Nanobody variants against a bacterial HTH arsR-type domain-containing protein

The target, an HTH arsR-type domain-containing protein: MRFEDGMTPENAIKLLANPTRVAVLKWLKSPDEAFADYSQLYPFDQYGVCASLIQDKAGLSQPATSLCLKALHDAGLLEASKVGKWTYYRRREQAVCEMNEAIIRSLQQL

The starting nanobody: EVQLVESGGGLVQPGGSLTLSCAASGFTVSSYAMAWYRQAPGKKRELVAGILTSGRTLYMDSVKGRFTISRDNAKNSVYLQMNSLRAEDTAVYYCARNEASDDGFGLRILSWGQGTLVTVSS

Predicted complex (target, then binder):
């Protein structure tokens, strides 16, 4: 499988240079553990995590959280589900795997 | 000292009713979002019902129309009226104090009760 059109290993490295983006990806790998102190009406394993929980855990403003989630979503690493006025995010695991492999191959050429 | 003490659990036949009570001490229930959670054996804990500081209520889809959360500020207590009970409602039910929120979604859990067992079996 492949990256989203237009993403290179160099752009993936730039994306991941942001520690908050990396933290979000880590939390969304095991959301039941990362958000054990939180609750939401819809199951984490089915819908992912509500943006408001991510905002609270990251300690960010709503606009900063929105930019972070948009960057990860536009890169093809997150799937978004909208229920009512709320947006839920979960990792696209195959995309993350492909990104990691492409970065590793790129670094091996150094 | 914050305490939440659940009571009212028991064995009931399908279609029956139970009322769960949660007596709170160490804080004022109307100052927080209060919620009932449940956990069946081998399953993840899930939010069943909540009552916000405003008095607005919310329910998981499978219990809407059957369960009613309420709050009695004078007794500093929260209740869950459970009607038309089904086998899949069998679980340990927990009262929880949650961070106050305007919309009721994405609440942080601040404290828990010990739980009360509800068994629905013919």
């Amino acid at each position: 499988m492949r990256f989203e059109d237009g993403m290179t290993p160099e752009n993936a490295i730039k994306l991941l240079a942001n520690p908050t983006r990396v933290a979000v990806l880590k939390w969304l790998k095991s959301p039941d553990e990362a958000f054990a102190d939180y609750s939401q009406l819809y199951p984490f394993d089915q819908y992912g995590v509500c943006a408001s929980l991510i905002q609270d855990k990251a300690g960010l403003s709503q606009p900063a959280t929105s930019l972070c989630l948009k960057a990860l979503h536009d890169a093809g690493l997150l799937e978004a589900s909208k229920v009512g006025k709320w947006t839920y995010y979960r990792r696209r695991e195959q995309a993350v795997c492909e990104m990691n492999e492409a970065i590793i191959r790129s670094l091996q050429q150094l | 000292e914050v305490q939440l003490v659940e009571s009212g659990g028991g064995l009931v036949q399908p279609g029956g009713s139970l009322t769960l009570s949660c007596a709170a001490s160490g804080f004022t229930v109307s100052s927080y979002a209060m919620a009932w959670y449940r956990q069946a054996p081998g399953k993840k804990r899930e939010l069943v019902a909540g009552i916000l500081t405003s008095g607005r209520t919310l329910y998981m889809d499978s219990v809407k129309g059957r369960f009613t959360i309420s709050r009695d500020n004078a007794k500093n207590s929260v209740y869950l009226q459970m009607n038309s009970l089904r086998a899949e409602d069998t679980a340990v039910y927990y009262c929880a104090r949650n961070e106050a929120s305007d919309d009721g979604f994405g609440l942080r859990i601040l404290s828990w009760g010990q739980g009360t067992l509800v068994t629905v079996s013919s």

The site centres on a target loop from Ala36 to Tyr42, which offers backbone hydrogen bonds and the side chains of Tyr38 and Leu41. It also takes in the target's helical Asp32, Asp45, Ser52, Leu53 and Asp56 and its loop residues Cys50, Lys85 and Trp86. Numbering is sequential along each chain and follows no antibody scheme. The structures and binding effects described here may be plausible, but all are computed, not measured.

The first reference is the starting design, which has no reliable pose on the target. Against it, p.Phe105Leu in CDR3 leaves predicted binding about the same. The variant cannot be placed reliably either, so there are no contacts to compare, and the binder keeps Phe105.

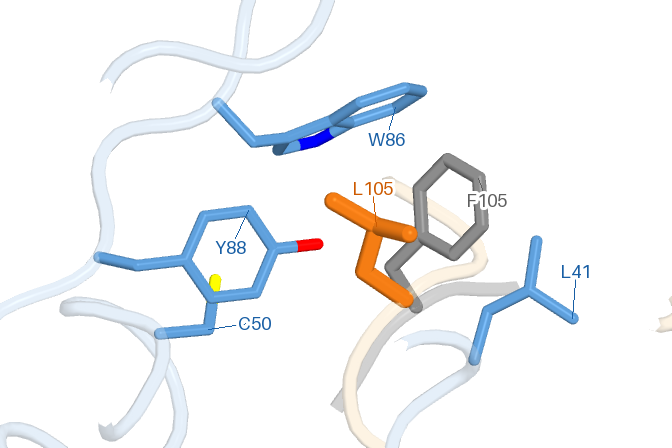
The p.Phe105Leu substitution, with the old side chain in gray, the new one in orange, and target Leu41, Cys50, Trp86 and Tyr88 in blue. Here and below, any dashes link polar atoms that lie close in one sampled model; the discussion ignores those that don't recur across predictions.

With p.Ser101Gln + p.Gly106Ser, both in CDR3, the modelled interface improves. The binder now takes a defined pose, with Gln101 against target Tyr38 and Leu53 and Ser106 against target Gln40 and Leu53. Glutamine reaches farther than serine, and replacing glycine may steady the loop, but neither substitution can be credited alone. This variant becomes the reference.

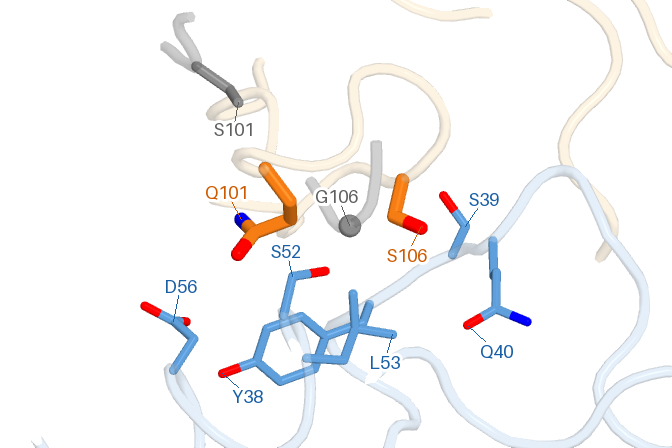
The p.Ser101Gln + p.Gly106Ser pair beside target Tyr38, Gln40, Ser52, Leu53 and Asp56.

The CDR3 variant p.Asp102Met + p.Ile109Tyr is predicted to bind far worse. In the reference, binder Asp102 rests on target Trp86, while binder Ile109 lies against target Asp37 and shares a backbone hydrogen bond with it. The variant has no dependable pose. Added bulk at either position could be responsible, and neither substitution is kept.

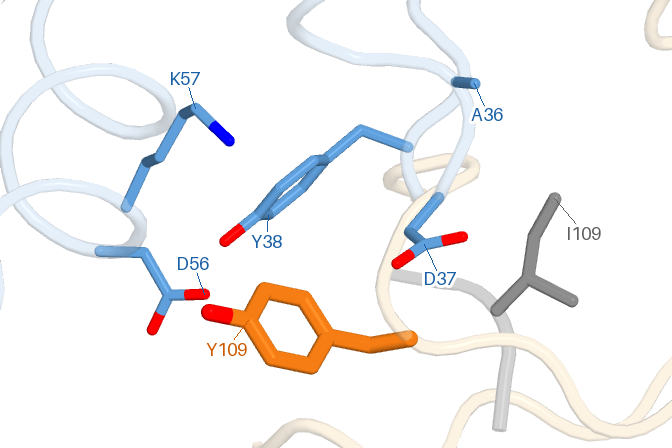
The p.Ile109Tyr substitution laid onto the reference pose, near target Ala36, Asp37, Tyr38, Asp56 and Lys57.

Combining p.Asp102Pro + p.Asp103Trp is predicted to destabilize the complex greatly. Binder Asp103 in the reference fits against target Cys50, Ser52 and Trp86 and hydrogen-bonds to that serine. Tryptophan may be too large for this spot, and proline may restrict the loop backbone, but the variant's placement is too uncertain to tell. The reference stands.

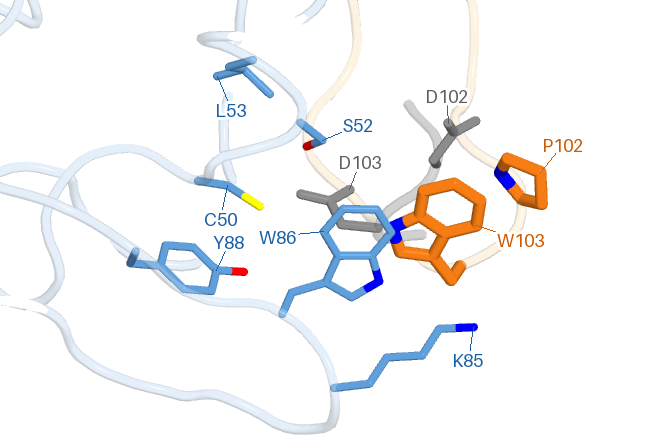
The p.Asp102Pro + p.Asp103Trp pair overlaid on the reference pose, with target Cys50, Ser52, Lys85 and Trp86.

For p.Ser106Gln + p.Ile109Tyr, the modelled interface deteriorates sharply. No settled pose remains to show whether binder position 106 still meets target Gln40 and Leu53, or position 109 still pairs with target Asp37. Both variants with Tyr109 fare badly, which casts suspicion on it, although each carries another substitution. The pair is dropped.

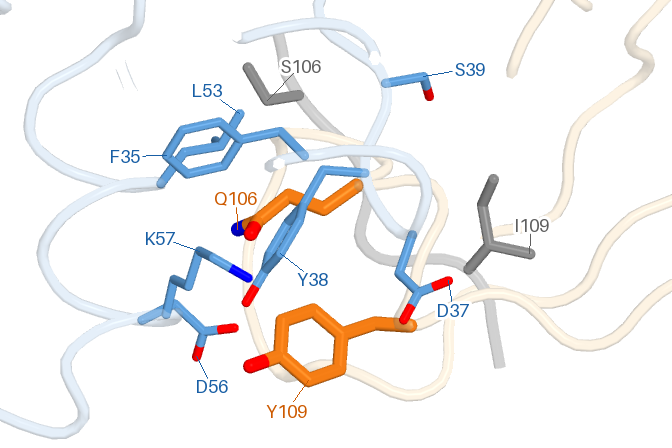
The p.Ser106Gln + p.Ile109Tyr pair placed on the reference pose, among target Asp37, Tyr38, Ser39 and Leu53.

On its own, p.Leu107Ser in CDR3 is predicted to bind more weakly. The backbone hydrogen bond from this position to target Ser39 survives, but its surroundings shift. Binder Gln101, Asp102 and Asp103 lose their packing against target Leu53, Trp86 and Cys50, respectively, and binder Glu99 approaches the like charge of target Asp56. A new hydrogen bond from binder Asn98 to target Ser39 and packing of binder Ser106 on target Cys50 apparently do not compensate. Leu107 may help hold the loop in shape, and it stays.

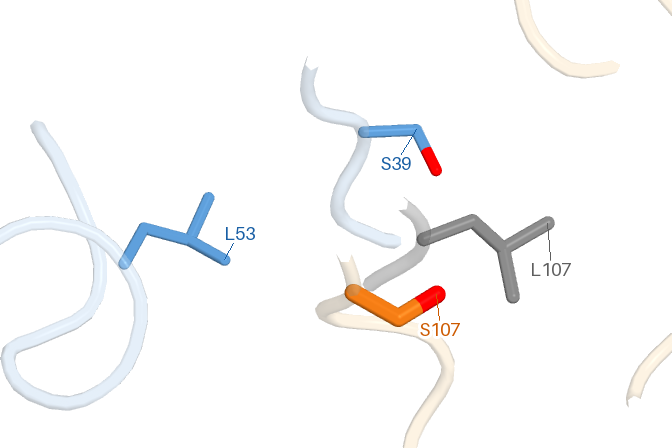
The p.Leu107Ser substitution with target Ser39 and Leu53.

The variant p.Leu107Asp + p.Ile109Val is predicted to bind much worse. These binder positions make the reference's backbone hydrogen bonds to target Ser39 and Asp37, and the variant cannot be placed with confidence. Charge in place of a hydrophobic side chain is a plausible cause, given the serine result, though shortening isoleucine may also matter. Neither is carried forward.

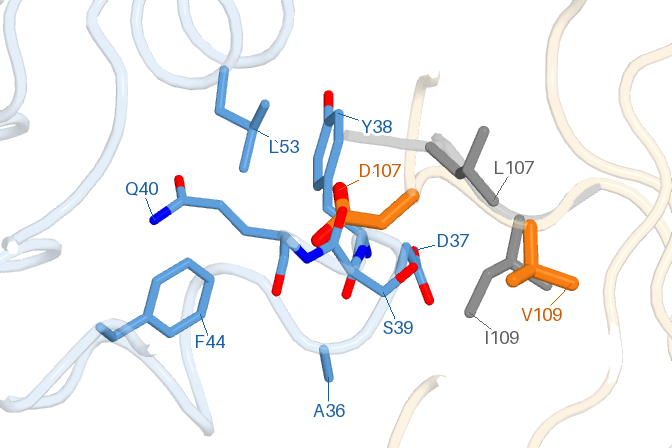
The p.Leu107Asp + p.Ile109Val pair laid onto the reference pose, along target Ala36 to Gln40.

The single substitution p.Asp103Ile is predicted to destabilize the complex severely. Isoleucine's side chain cannot reproduce aspartate's hydrogen bond to target Ser52, and its branching next to the backbone may fit poorly by target Cys50 and Trp86. Without a reliable pose, both explanations are conjecture. The binder retains Asp103.

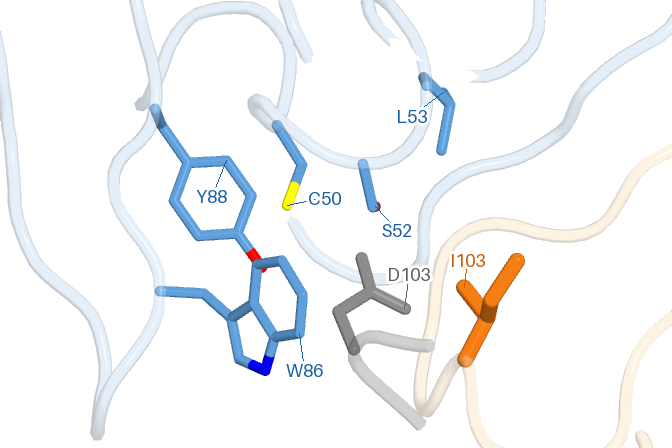
The p.Asp103Ile substitution overlaid on the reference pose, beside target Cys50, Ser52 and Trp86.

With p.Leu107Phe, the nanobody is predicted to bind much more tightly. The backbone hydrogen bond to target Ser39 persists, and binder Leu58 in CDR2 now meets target Leu41. These contacts do not explain so large a gain. The aromatic ring may support a CDR3 shape that suits the target loop. This variant becomes the reference.

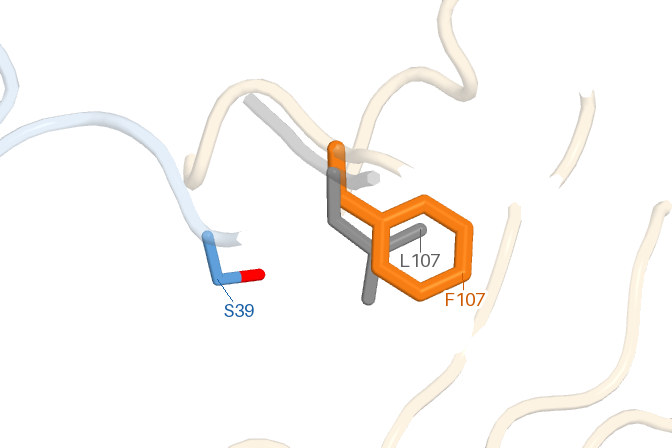
The p.Leu107Phe substitution next to target Ser39.

Under p.Phe107Met + p.Arg108Phe, the modelled interface deteriorates greatly. Binder Arg108 lies against target Tyr38 and forms a salt bridge with target Asp56, whereas phenylalanine contacts target Asp37 and Tyr38 but offers no charge to this acidic patch. Binder Met107 keeps the backbone bond to target Ser39, while binder Asp102 and Ile109 lose their packing on target Trp86 and Tyr38, respectively. The lost salt bridge and the lost ring at 107 could both contribute, and the reference is unchanged.

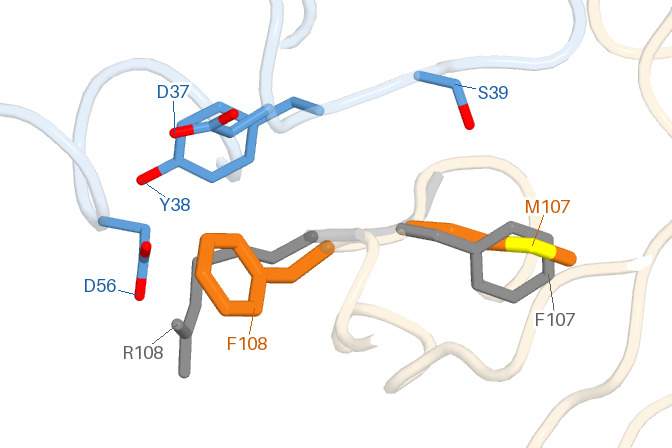
The p.Phe107Met + p.Arg108Phe pair with target Asp37, Tyr38, Ser39 and Asp56.

The combination p.Asp102Trp + p.Ile109Ser is predicted to bind far more weakly, and its pose is uncertain. Binder Ile109 in this reference covers target Asp37 and Tyr38, which a small polar serine would probably do poorly. Tryptophan at binder position 102 might also crowd target Trp86, where aspartate fits. The effects cannot be separated, and both substitutions are set aside.

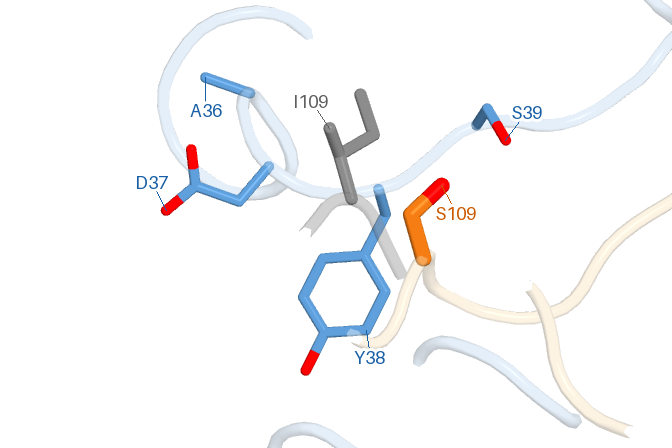
The p.Ile109Ser substitution beside target Ala36, Asp37, Tyr38 and Ser39.

Introducing p.Phe107Asn is predicted to destabilize the complex greatly. Asparagine could in principle make the same backbone bond to target Ser39, yet the binder no longer has a well-defined placement. Together with the serine result, this suggests that the position needs hydrophobic bulk even though its direct contact is through the backbone. Phe107 stays.

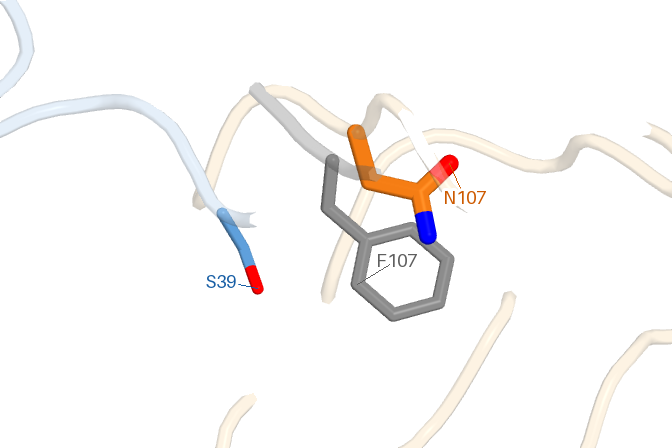
The p.Phe107Asn substitution near target Ser39.

The variant p.Asp103Leu is predicted to bind about as well as the reference. Leucine leaves target Cys50 and Trp86 for target Tyr38, Leu53 and Asp56, while staying against target Ser52 and hydrogen-bonding to it through the binder backbone. The backbone of binder Gly104 gains a hydrogen bond to target Tyr88, and binder Phe105 reaches target Trp86. In exchange, binder Gln101 and Asp102 lose their packing on target Asp56 and Trp86, respectively. The contrast with isoleucine may reflect side-chain shape or the presence of Phe107, since the references differ. Asp103 is kept.

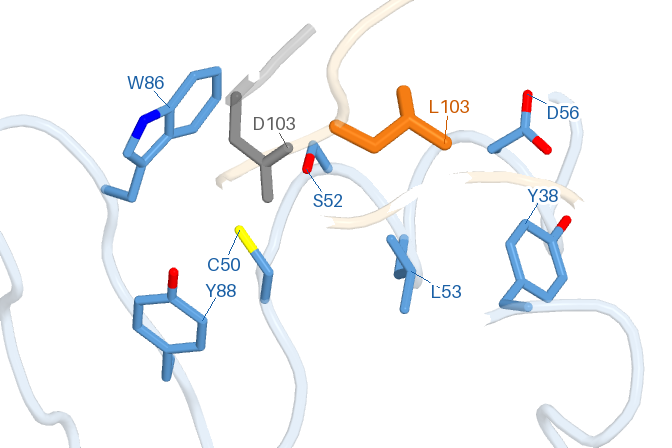
The p.Asp103Leu substitution among target Tyr38, Cys50, Ser52, Leu53, Asp56 and Trp86.

With p.Leu58Gly in CDR2, the modelled interface improves greatly. Leucine sits against target Leu41, whereas glycine only grazes it. Binder Leu47 in the framework gains contact with target Gln40, and binder Ser106 with target Cys50, so removing the side chain may let the neighbouring surfaces seat better. In this model binder Asp102 holds the hydrogen bond to target Ser52, and binder Asp103 forms a salt bridge with target Lys85. The variant becomes the reference.

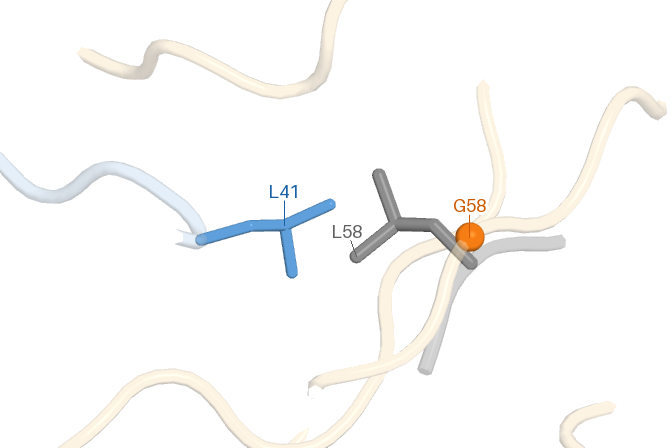
The p.Leu58Gly substitution beside target Leu41.

A binder carrying p.Phe105Asp is predicted to bind much worse. Phenylalanine gives target Leu41 a hydrophobic partner. Aspartate still touches that residue, adds a backbone hydrogen bond to it and reaches target Tyr42, while binder Asp103 returns to target Cys50, Ser52 and Trp86. However, binder Leu47 parts from target Gln40, and target Ser52 loses its packing with binder Gln101 and its hydrogen bond with binder Asp102. The cost of putting charge against leucine may outweigh the new contacts. Phe105 remains.

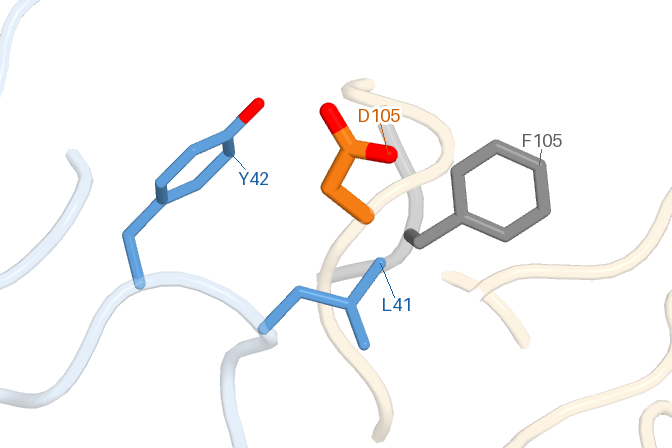
The p.Phe105Asp substitution with target Leu41 and Tyr42.

The substitution p.Ser106Tyr is predicted to destabilize the complex strongly. Serine tucks against target Cys50 and Leu53, while tyrosine spreads over target Tyr38, Gln40, Ser52 and Leu53 and hydrogen-bonds to the Ser52 backbone. Binder Leu47 gains contact with target Ser39, and binder Asp103 bonds to target Ser52 and rests on Trp86. Yet binder Gln101 loses its hold on target Ser52 and Leu53, and the salt bridge from binder Lys44 to target Asp45 breaks. The ring seems to compete with Gln101 for space, and Ser106 is retained.

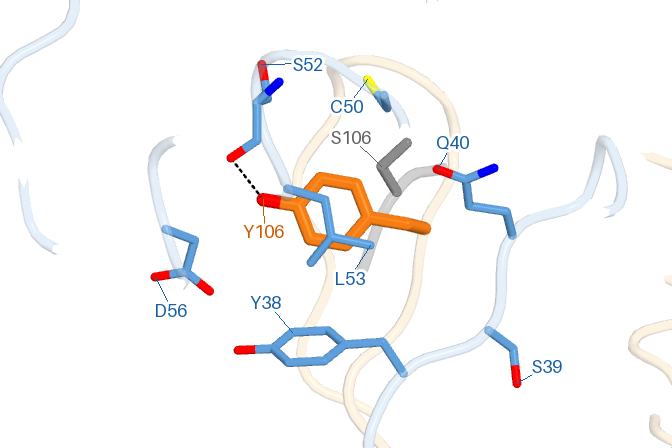
The p.Ser106Tyr substitution among target Tyr38, Gln40, Cys50, Ser52 and Leu53.

The best design overall carries p.Leu58Gly + p.Ser101Gln + p.Gly106Ser + p.Leu107Phe. It is predicted to bind far better than the start, and its interface is modelled with confidence.

Its sequence: EVQLVESGGGLVQPGGSLTLSCAASGFTVSSYAMAWYRQAPGKKRELVAGILTSGRTGYMDSVKGRFTISRDNAKNSVYLQMNSLRAEDTAVYYCARNEAQDDGFSFRILSWGQGTLVTVSS

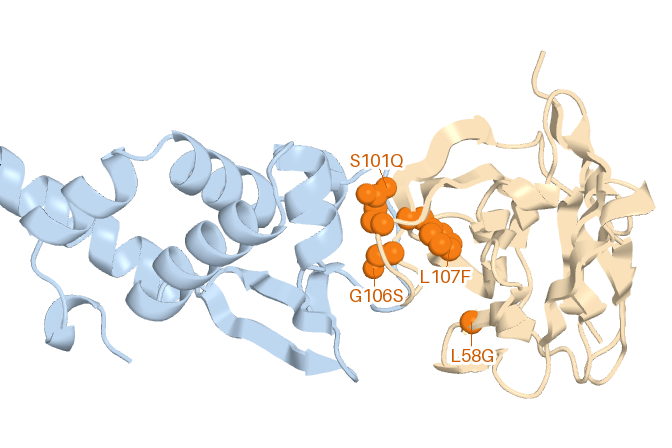
The whole final complex, with the target in pale blue, the binder in pale orange and the side chains that differ from the start as orange spheres.

The predictions favor a binder whose CDR3 runs along the target loop, with backbone hydrogen bonds from positions 107 and 109 to target Ser39 and Asp37. Phenylalanine does best of the residues tried at 107. Around it, the favored binder has a hydrophobic residue at 105 for target Leu41, a small serine at 106 for target Cys50 and Leu53, and Gln101 across target Ser52, Leu53 and Asp56. Binder Asp102, Arg108 and Ile109 appear worth keeping for their contacts with target Ser52, Asp56 and Asp37, respectively, although none is varied alone. Binder Asp103 pairs with target Lys85 and Trp86, though leucine is tolerated there in one background.

Outside CDR3, the predictions favor glycine over leucine at binder position 58. The unvaried framework also carries part of the interface: Tyr37 hydrogen-bonds to target Ser39, Arg45 bonds to the backbone of target Ala36 and Tyr38, Lys44 forms salt bridges with target Asp32 and Asp45, and Leu47 covers target Gln40 and Leu41. The models argue against small polar residues at binder position 107 and isoleucine at 103, and against aspartate at 105 or tyrosine at 106 despite the local contacts those two add.